An isoleucine on a strand, with two more in a nearby loop, gave this site its hydrophobic character, while a run of asparagines lined one edge. The target was a bacterial EndoU nuclease domain-containing protein from Clostridium, and the binder was a 65-residue helical minibinder. All structures and binding changes here were computed, not measured.

Target sequence: MENKILEGRRKSPTKNEVIGGHSPNINNNNNIFAAEELSVNPDGTKNIKFIKDLQDGNISKIKKSTIFPDSWNDSKIIDSIKNVGDSPAGSVRQRDGATFHRQIIDGVEIDVIKLGDDVISGYPTGKVNAPKPSGF

Starting binder: DKEEEIKKFNEFFKKLGDKKIVEEEKKKMYKFIKENDTEETKKEALKMFLLLLKRKFAPDVAKNQ

Predicted structure:
């Protein structure tokens, strides 16, 4: 899960689409990524486009993503996501029972989706009171 | 627009020189173009791919000098 949140991973083994990828290490100084900054949000998060070297020699499709502020290291990101997931759920998705959690940590609005005790998604919204994901 | 970026790839492939590597990377480039062939993404995708390629094969280019 941490690799999906931080660096992103292949959505499907047969597709070059990437899911996740929210670490500020997704930048042009990291050899597996190329990135372009689209905008900087007031909370210090950034909206970017990026591609990833997928290790099998393929390059991912371009993905738009919101990344955590440059001052957030991987430990802070993961700990913050865990803390948001430990908060009471705001809503529950009927079809699978997933829970949605949202908190603001150090000025960043963070969404976390869990199945039971397992965090399956965590990301900064880059907004204030962003729309909830589908089904929540 | 993408034709100018393809020209930049061809210039880099000449510097790289290794026929096997060049052939493989050209296949990946054309597959990548097909997967990112939208008006919004064409030119930017090619620029980003070339950046990755240059970093990945910088040692090989230096060896050919």
């Amino acid at each position: 899960m941490e690799n999906k949140i931080l660096e992103g991973r292949r959505k499907s083994p047969t597709k070059n689409e990437v899911i996740g990828g929210h670490s500020p290490n997704i930048n042009n100084n990291n050899n597996i990524f190329a990135a372009e900054e689209l905008s900087v949000n007031p909370d210090g998060t950034k909206n970017i486009k990026f591609i990833k070297d997928l290790q099998d020699g393929n390059i991912s499709k371009i993905k738009k993503s919101t990344i955590f502020p440059d001052s957030w290291n991987d430990s802070k990101i993961i700990d913050s996501i865990k803390n948001v997931g430990d908060s009471p759920a705001g809503s529950v998705r009927q079809r699978d029972g997933a829970t949605f959690h949202r908190q603001i940590i150090d000025g960043v609005e963070i969404d976390v989706i869990k199945l039971g005790d397992d965090v399956i998604s965590g990301y900064p919204t880059g907004k204030v009171n962003a729309p909830k994901p589908s089904g929540f | 627009d993408k034709e100018e970026e393809i020209k930049k790839f061809n210039e880099f492939f000449k510097k790289l020189g290794d026929k096997k590597i060049v052939e493989e990377e050209k296949k990946k480039m054309y597959k990548f173009i097909k997967e990112n062939d939208t008006e919004e993404t064409k030119k930017e995708a090619l620029k980003m791919f070339l950046l990755l390629l240059k970093r990945k094969f910088a040692p090989d280019v230096a060896k050919n000098q």

At the start, binder helix 2 lay against the target loop around I59, and helix 3 crossed the strands bearing target A34 and I51. Each design was made from, and compared with, the best so far, called the parent sequence.

The binder carrying L51Y+R55V was predicted to roughly match the parent sequence in binding, and was not kept. Binder R55 had hydrogen-bonded to the backbone of target N28 and F33, whereas valine simply rested against target N28 and N31. The tyrosine only grazed the target. A new salt bridge from binder K47 to target E36 may have offset the lost bonds.

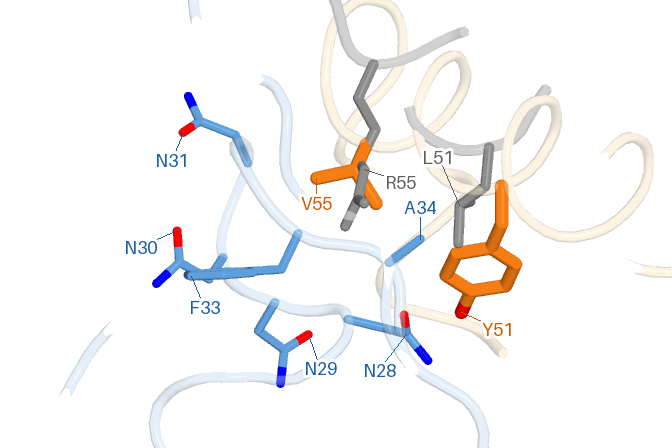
R55V and L51Y near target N28, N31 and F33, with old side chains gray, new ones orange and target residues blue. The close-ups each come from a single predicted structure, whose polar contacts are dashed; the text goes by what most predictions agree on, which may be fewer bonds.

Against the parent sequence, the F32W+L51I variant lost on predicted affinity. Binder F32 had lain against target I51 and I59, and binder L51 against target N28. The variant could not be placed reliably, so no new contacts explained the loss.

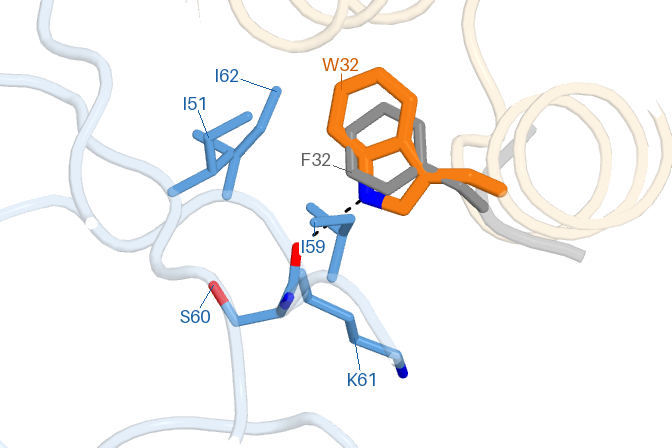
F32W beside target I51, I59 and I62.

In the model, M48L appeared to boost binding greatly, and this design became the parent sequence. From helix 3, leucine kept methionine's contacts with target A34, A35, F50 and I51 and added I62. A branched, less flexible side chain probably fitted this hydrophobic patch more snugly, with less freedom to give up on binding.

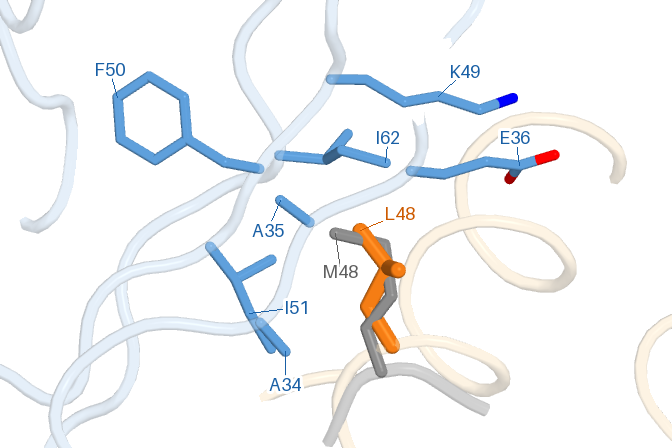
M48L among target A34, A35, F50, I51 and I62.

The design with L52K underperformed the parent sequence in predicted binding. On helix 3, leucine had covered target A34 and I51. Lysine kept both contacts, adding a hydrogen bond to the backbone of target N31 and a salt bridge to target D53. These gains may not have repaid the cost of stripping water from a charge beside nonpolar surface.

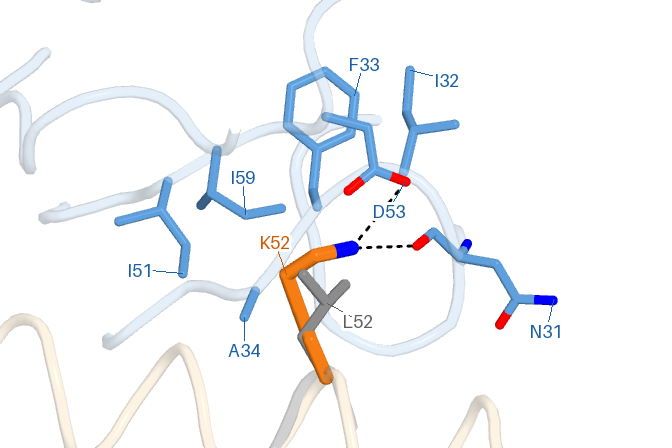
L52K near target N31, A34, I51 and D53.

The E35D variant tied with the parent sequence on computed affinity and was set aside. The shorter acid on helix 2 still hydrogen-bonded to target N16 and also touched target K61, suggesting that either length could serve.

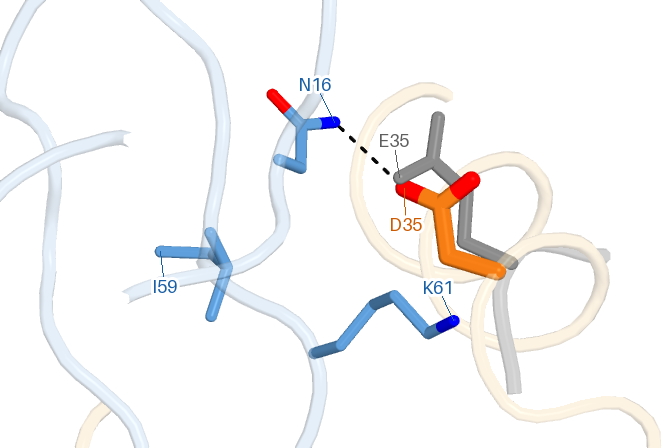
E35D beside target N16 and K61.

As modelled, E35L+L48I+L52Q appeared to compromise binding severely. No dependable complex emerged. The mutations removed the binder's hydrogen-bonding partner for target N16 and altered both leucines lying over target A34 and I51, so the blame could not be assigned to any one.

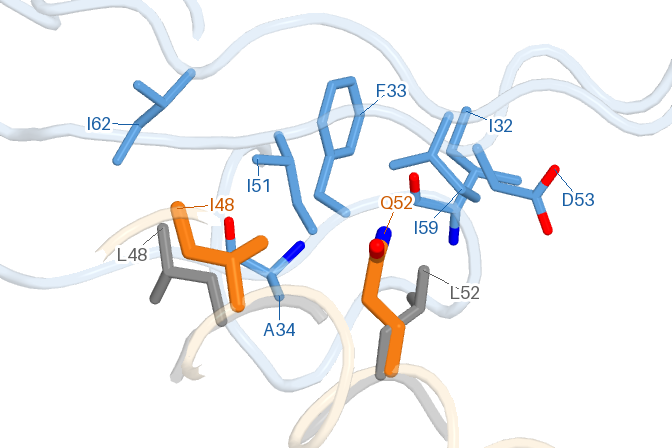
L48I and L52Q, laid onto the parent sequence's pose, near target A34, I51 and I62.

The binder carrying A45L+L48W was predicted to fall far short of the parent sequence. Binder A45 and L48 had both touched target I62. Enlarging them together plausibly overcrowded that face of helix 3, although the variant's placement was too uncertain to show it.

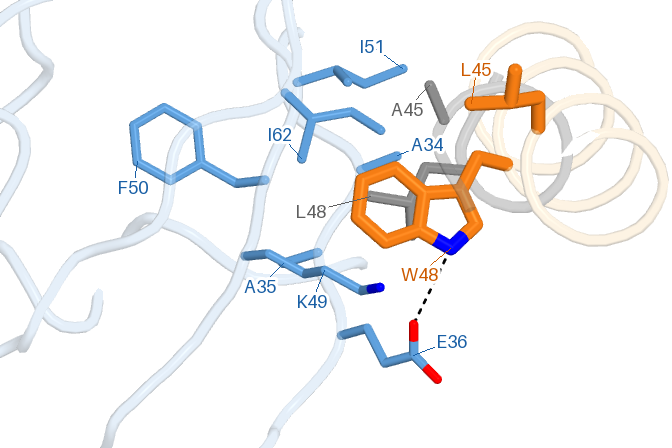
L48W and A45L near target A34, I51 and I62.

Against the parent sequence, E44D lost on predicted affinity. Glutamate on helix 3 had both leaned on target K49 and formed a salt bridge with it. Aspartate kept only the bridge and sat near the like charge of target E36. Binder A45 and L48 also lost their respective contacts with target I62 and F50, so repulsion and looser packing may both have contributed.

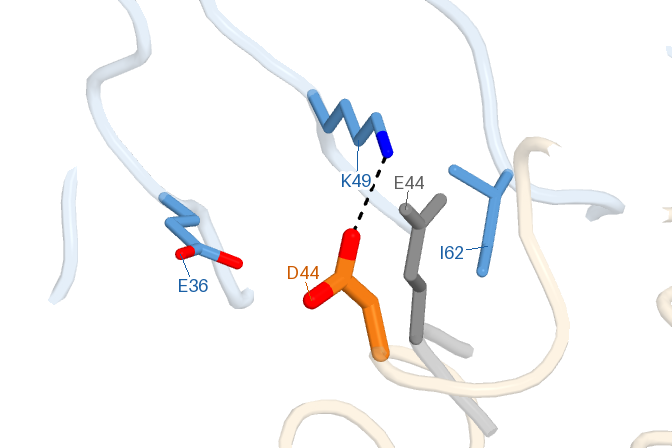
E44D beside target E36 and K49.

In the calculation, T41W+E44Y+L52V appeared to weaken binding sharply. These helix 3 mutations put bulk where threonine had just brushed target I62, removed the acid paired with target K49, and shortened the side chain over target I51. Without a reliable structure, each remained only a possible cause.

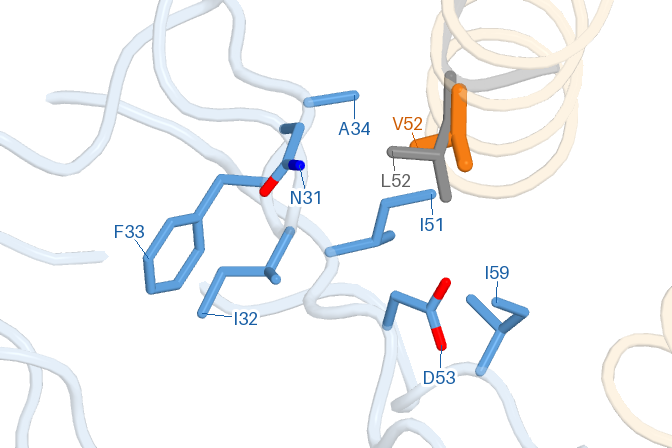
L52V, laid onto the parent sequence's pose, near target F33, A34 and I51.

The design with E35D+T41D outperformed the parent sequence in predicted binding, and both mutations were carried forward. Binder D35 kept the hydrogen bond to target N16, while D41 settled against target I62, which threonine had scarcely reached. Binder N36 also gained contact with target K61. Since E35D alone had been neutral, T41D was the likelier source of the gain.

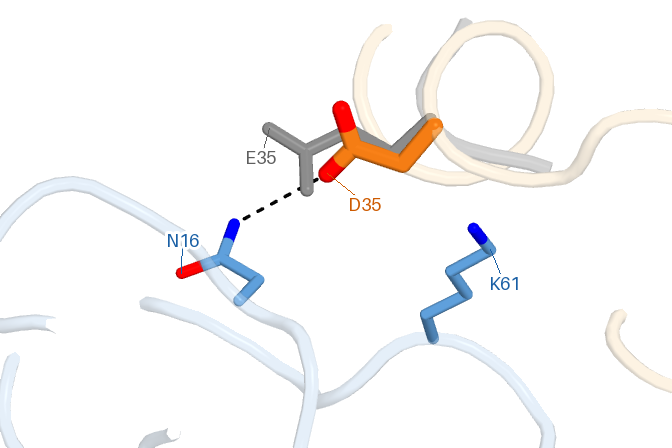
E35D with target N16 and K61.

Against this new parent sequence, the N36I+A45I variant lost heavily on computed affinity. In the binder's loop, N36 had hydrogen-bonded to the backbone of target I62 and touched K61, but isoleucine made no lasting contact. Binder position 45 switched from target I62 to I59, and the bond from binder D35 to target N16 disappeared. Losing a polar anchor while adding bulk may have unseated the neighbouring helices.

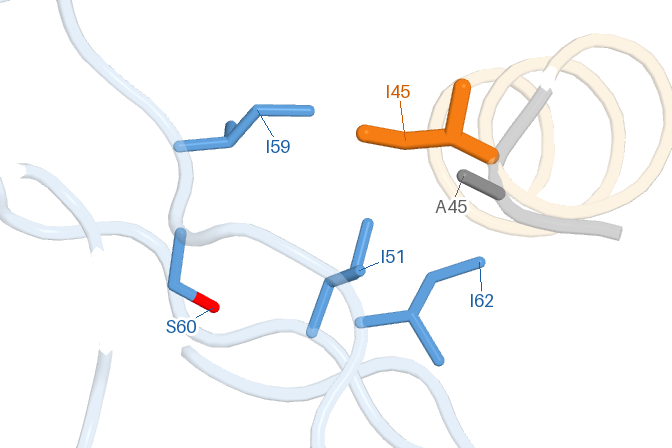
A45I near target I51, I59 and I62.

In the model, L48E+L52H appeared to compromise binding badly. The two binder leucines had together covered target A34, I51, I59 and I62, among others. An acid and a polar ring presumably suited that oily surface poorly, though no trustworthy arrangement was available to inspect.

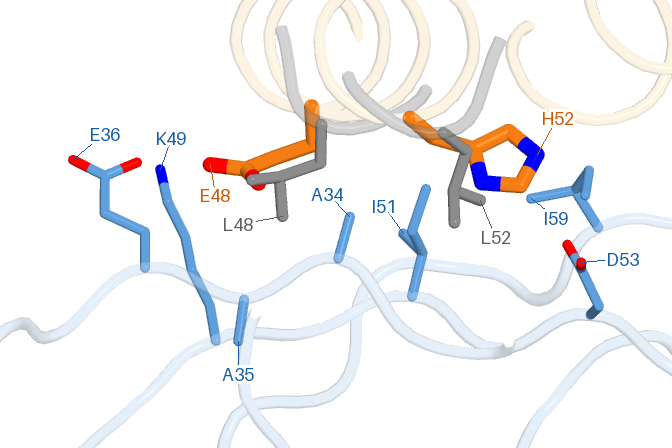
L48E and L52H near target A34, E36, I51 and I59.

The binder carrying D35E was predicted to bind about as well as the parent sequence, which kept D35. Both acids hydrogen-bonded to target N16. Because this reversal left binder D41 in place at no apparent cost, it supported crediting the earlier gain to T41D.

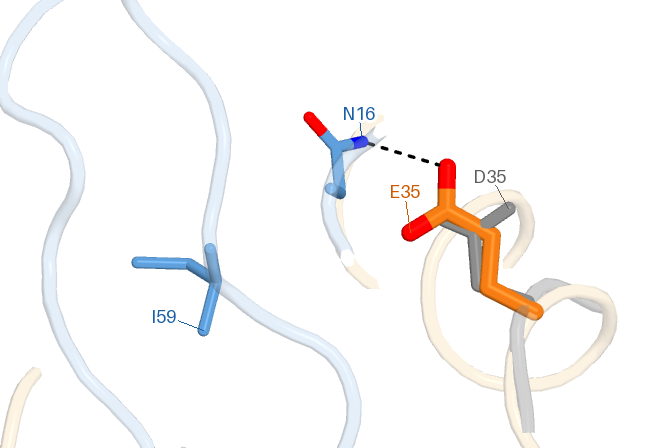
D35E beside target N16 and I59.

Against the parent sequence, the F32L variant won on predicted affinity and was carried forward. Phenylalanine on helix 2 had touched target I51 and I59, whereas leucine touched only I59, and binder K31 lost its hydrogen bond to target N58. The contacts did not explain the gain, although a smaller side chain may have let the helix sit more comfortably.

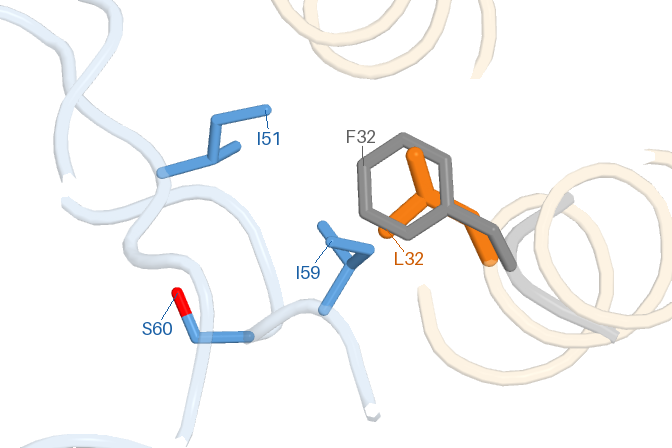
F32L beside target I51 and I59.

As computed, F9L+K31Q+D60L appeared to boost binding, and all three entered the parent sequence. Binder positions 9, on helix 1, and 60, on helix 3, had no persistent target contact before or after. Binder K31 had skimmed target N16 and N58, and glutamine skimmed only N16. Any benefit was probably indirect, and no single mutation could be credited.

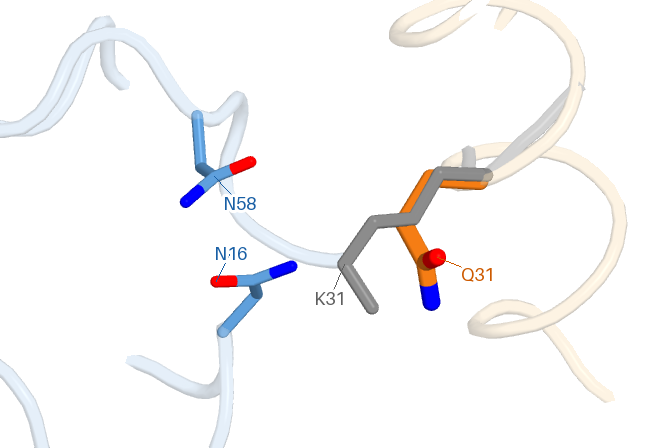
K31Q near target N16 and N58.

The design with L48P+K56A was predicted to underperform the parent sequence by a wide margin, and it had no well-defined bound position. Proline replaced the leucine facing target I51 and likely distorted helix 3, since it cannot donate a backbone hydrogen bond. Alanine removed the binder's salt bridge to target D53.

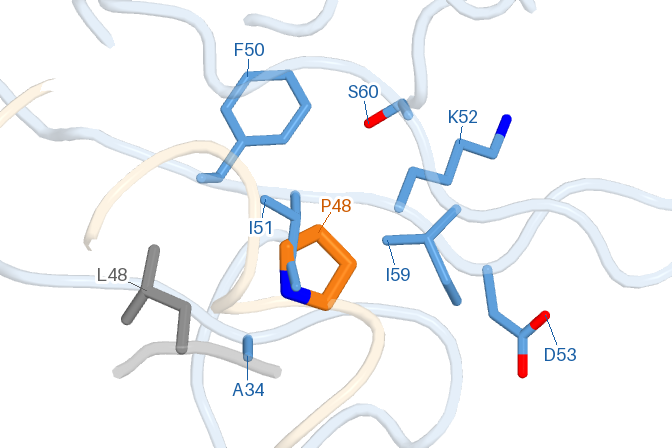
L48P, laid onto the parent sequence's pose, near target A34, F50 and I51.

Against the parent sequence, L48D lost on modelled affinity. Aspartate still touched target A34 and I51, but gave up A35, F50 and I62 and lay against the negative charge of target E36. New salt bridges from binder E40 and D41 to target K49 apparently did not make up for the lost hydrophobic contact and added repulsion.

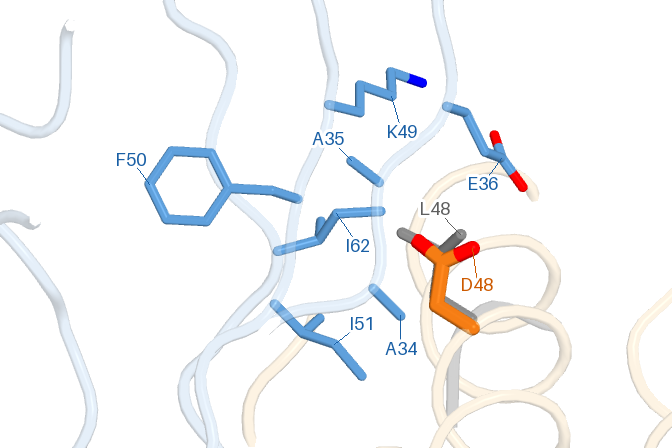
L48D among target A34, E36, K49 and I51.

The best design overall carried F9L+K31Q+F32L+E35D+T41D+M48L+D60L. It was predicted to bind far better than the starting binder, and its interface was modelled with confidence.

Final binder: DKEEEIKKLNEFFKKLGDKKIVEEEKKKMYQLIKDNDTEEDKKEALKLFLLLLKRKFAPLVAKNQ

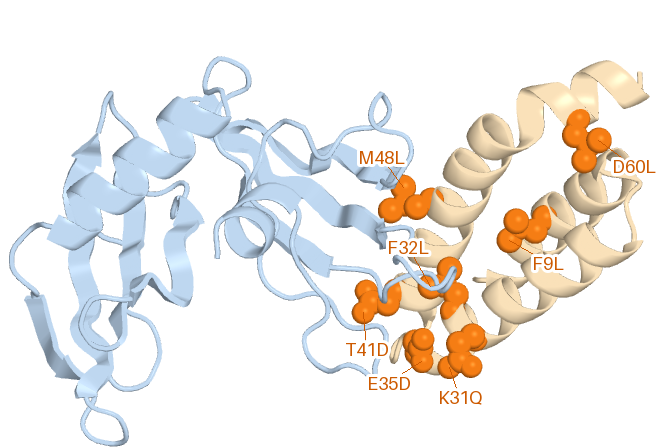
The whole final complex, with the target pale blue, the binder pale orange and side chains that differ from the start as orange spheres.

The predictions favored, above all, leucine at binder position 48, spanning target A34, A35, F50, I51 and I62. Around it, they preferred leucine to lysine at binder position 52, over target I51, and leucine to phenylalanine at binder position 32, which joined binder F49 on target I59.

At the polar rim, they favored aspartate at binder position 41 and glutamate at 44, while either acid served at 35, opposite target N16. The best design also had target backbone hydrogen bonds from binder K28, N36 and R55, and a salt bridge from binder K56 to target D53. None of these four was tested alone, and R55 was replaced in one pair at no predicted cost.

The predictions argued against charge at binder positions 48 and 52. They also disfavored combinations that enlarged binder position 45, put tryptophan at 32, or put tryptophan, isoleucine or proline at 48.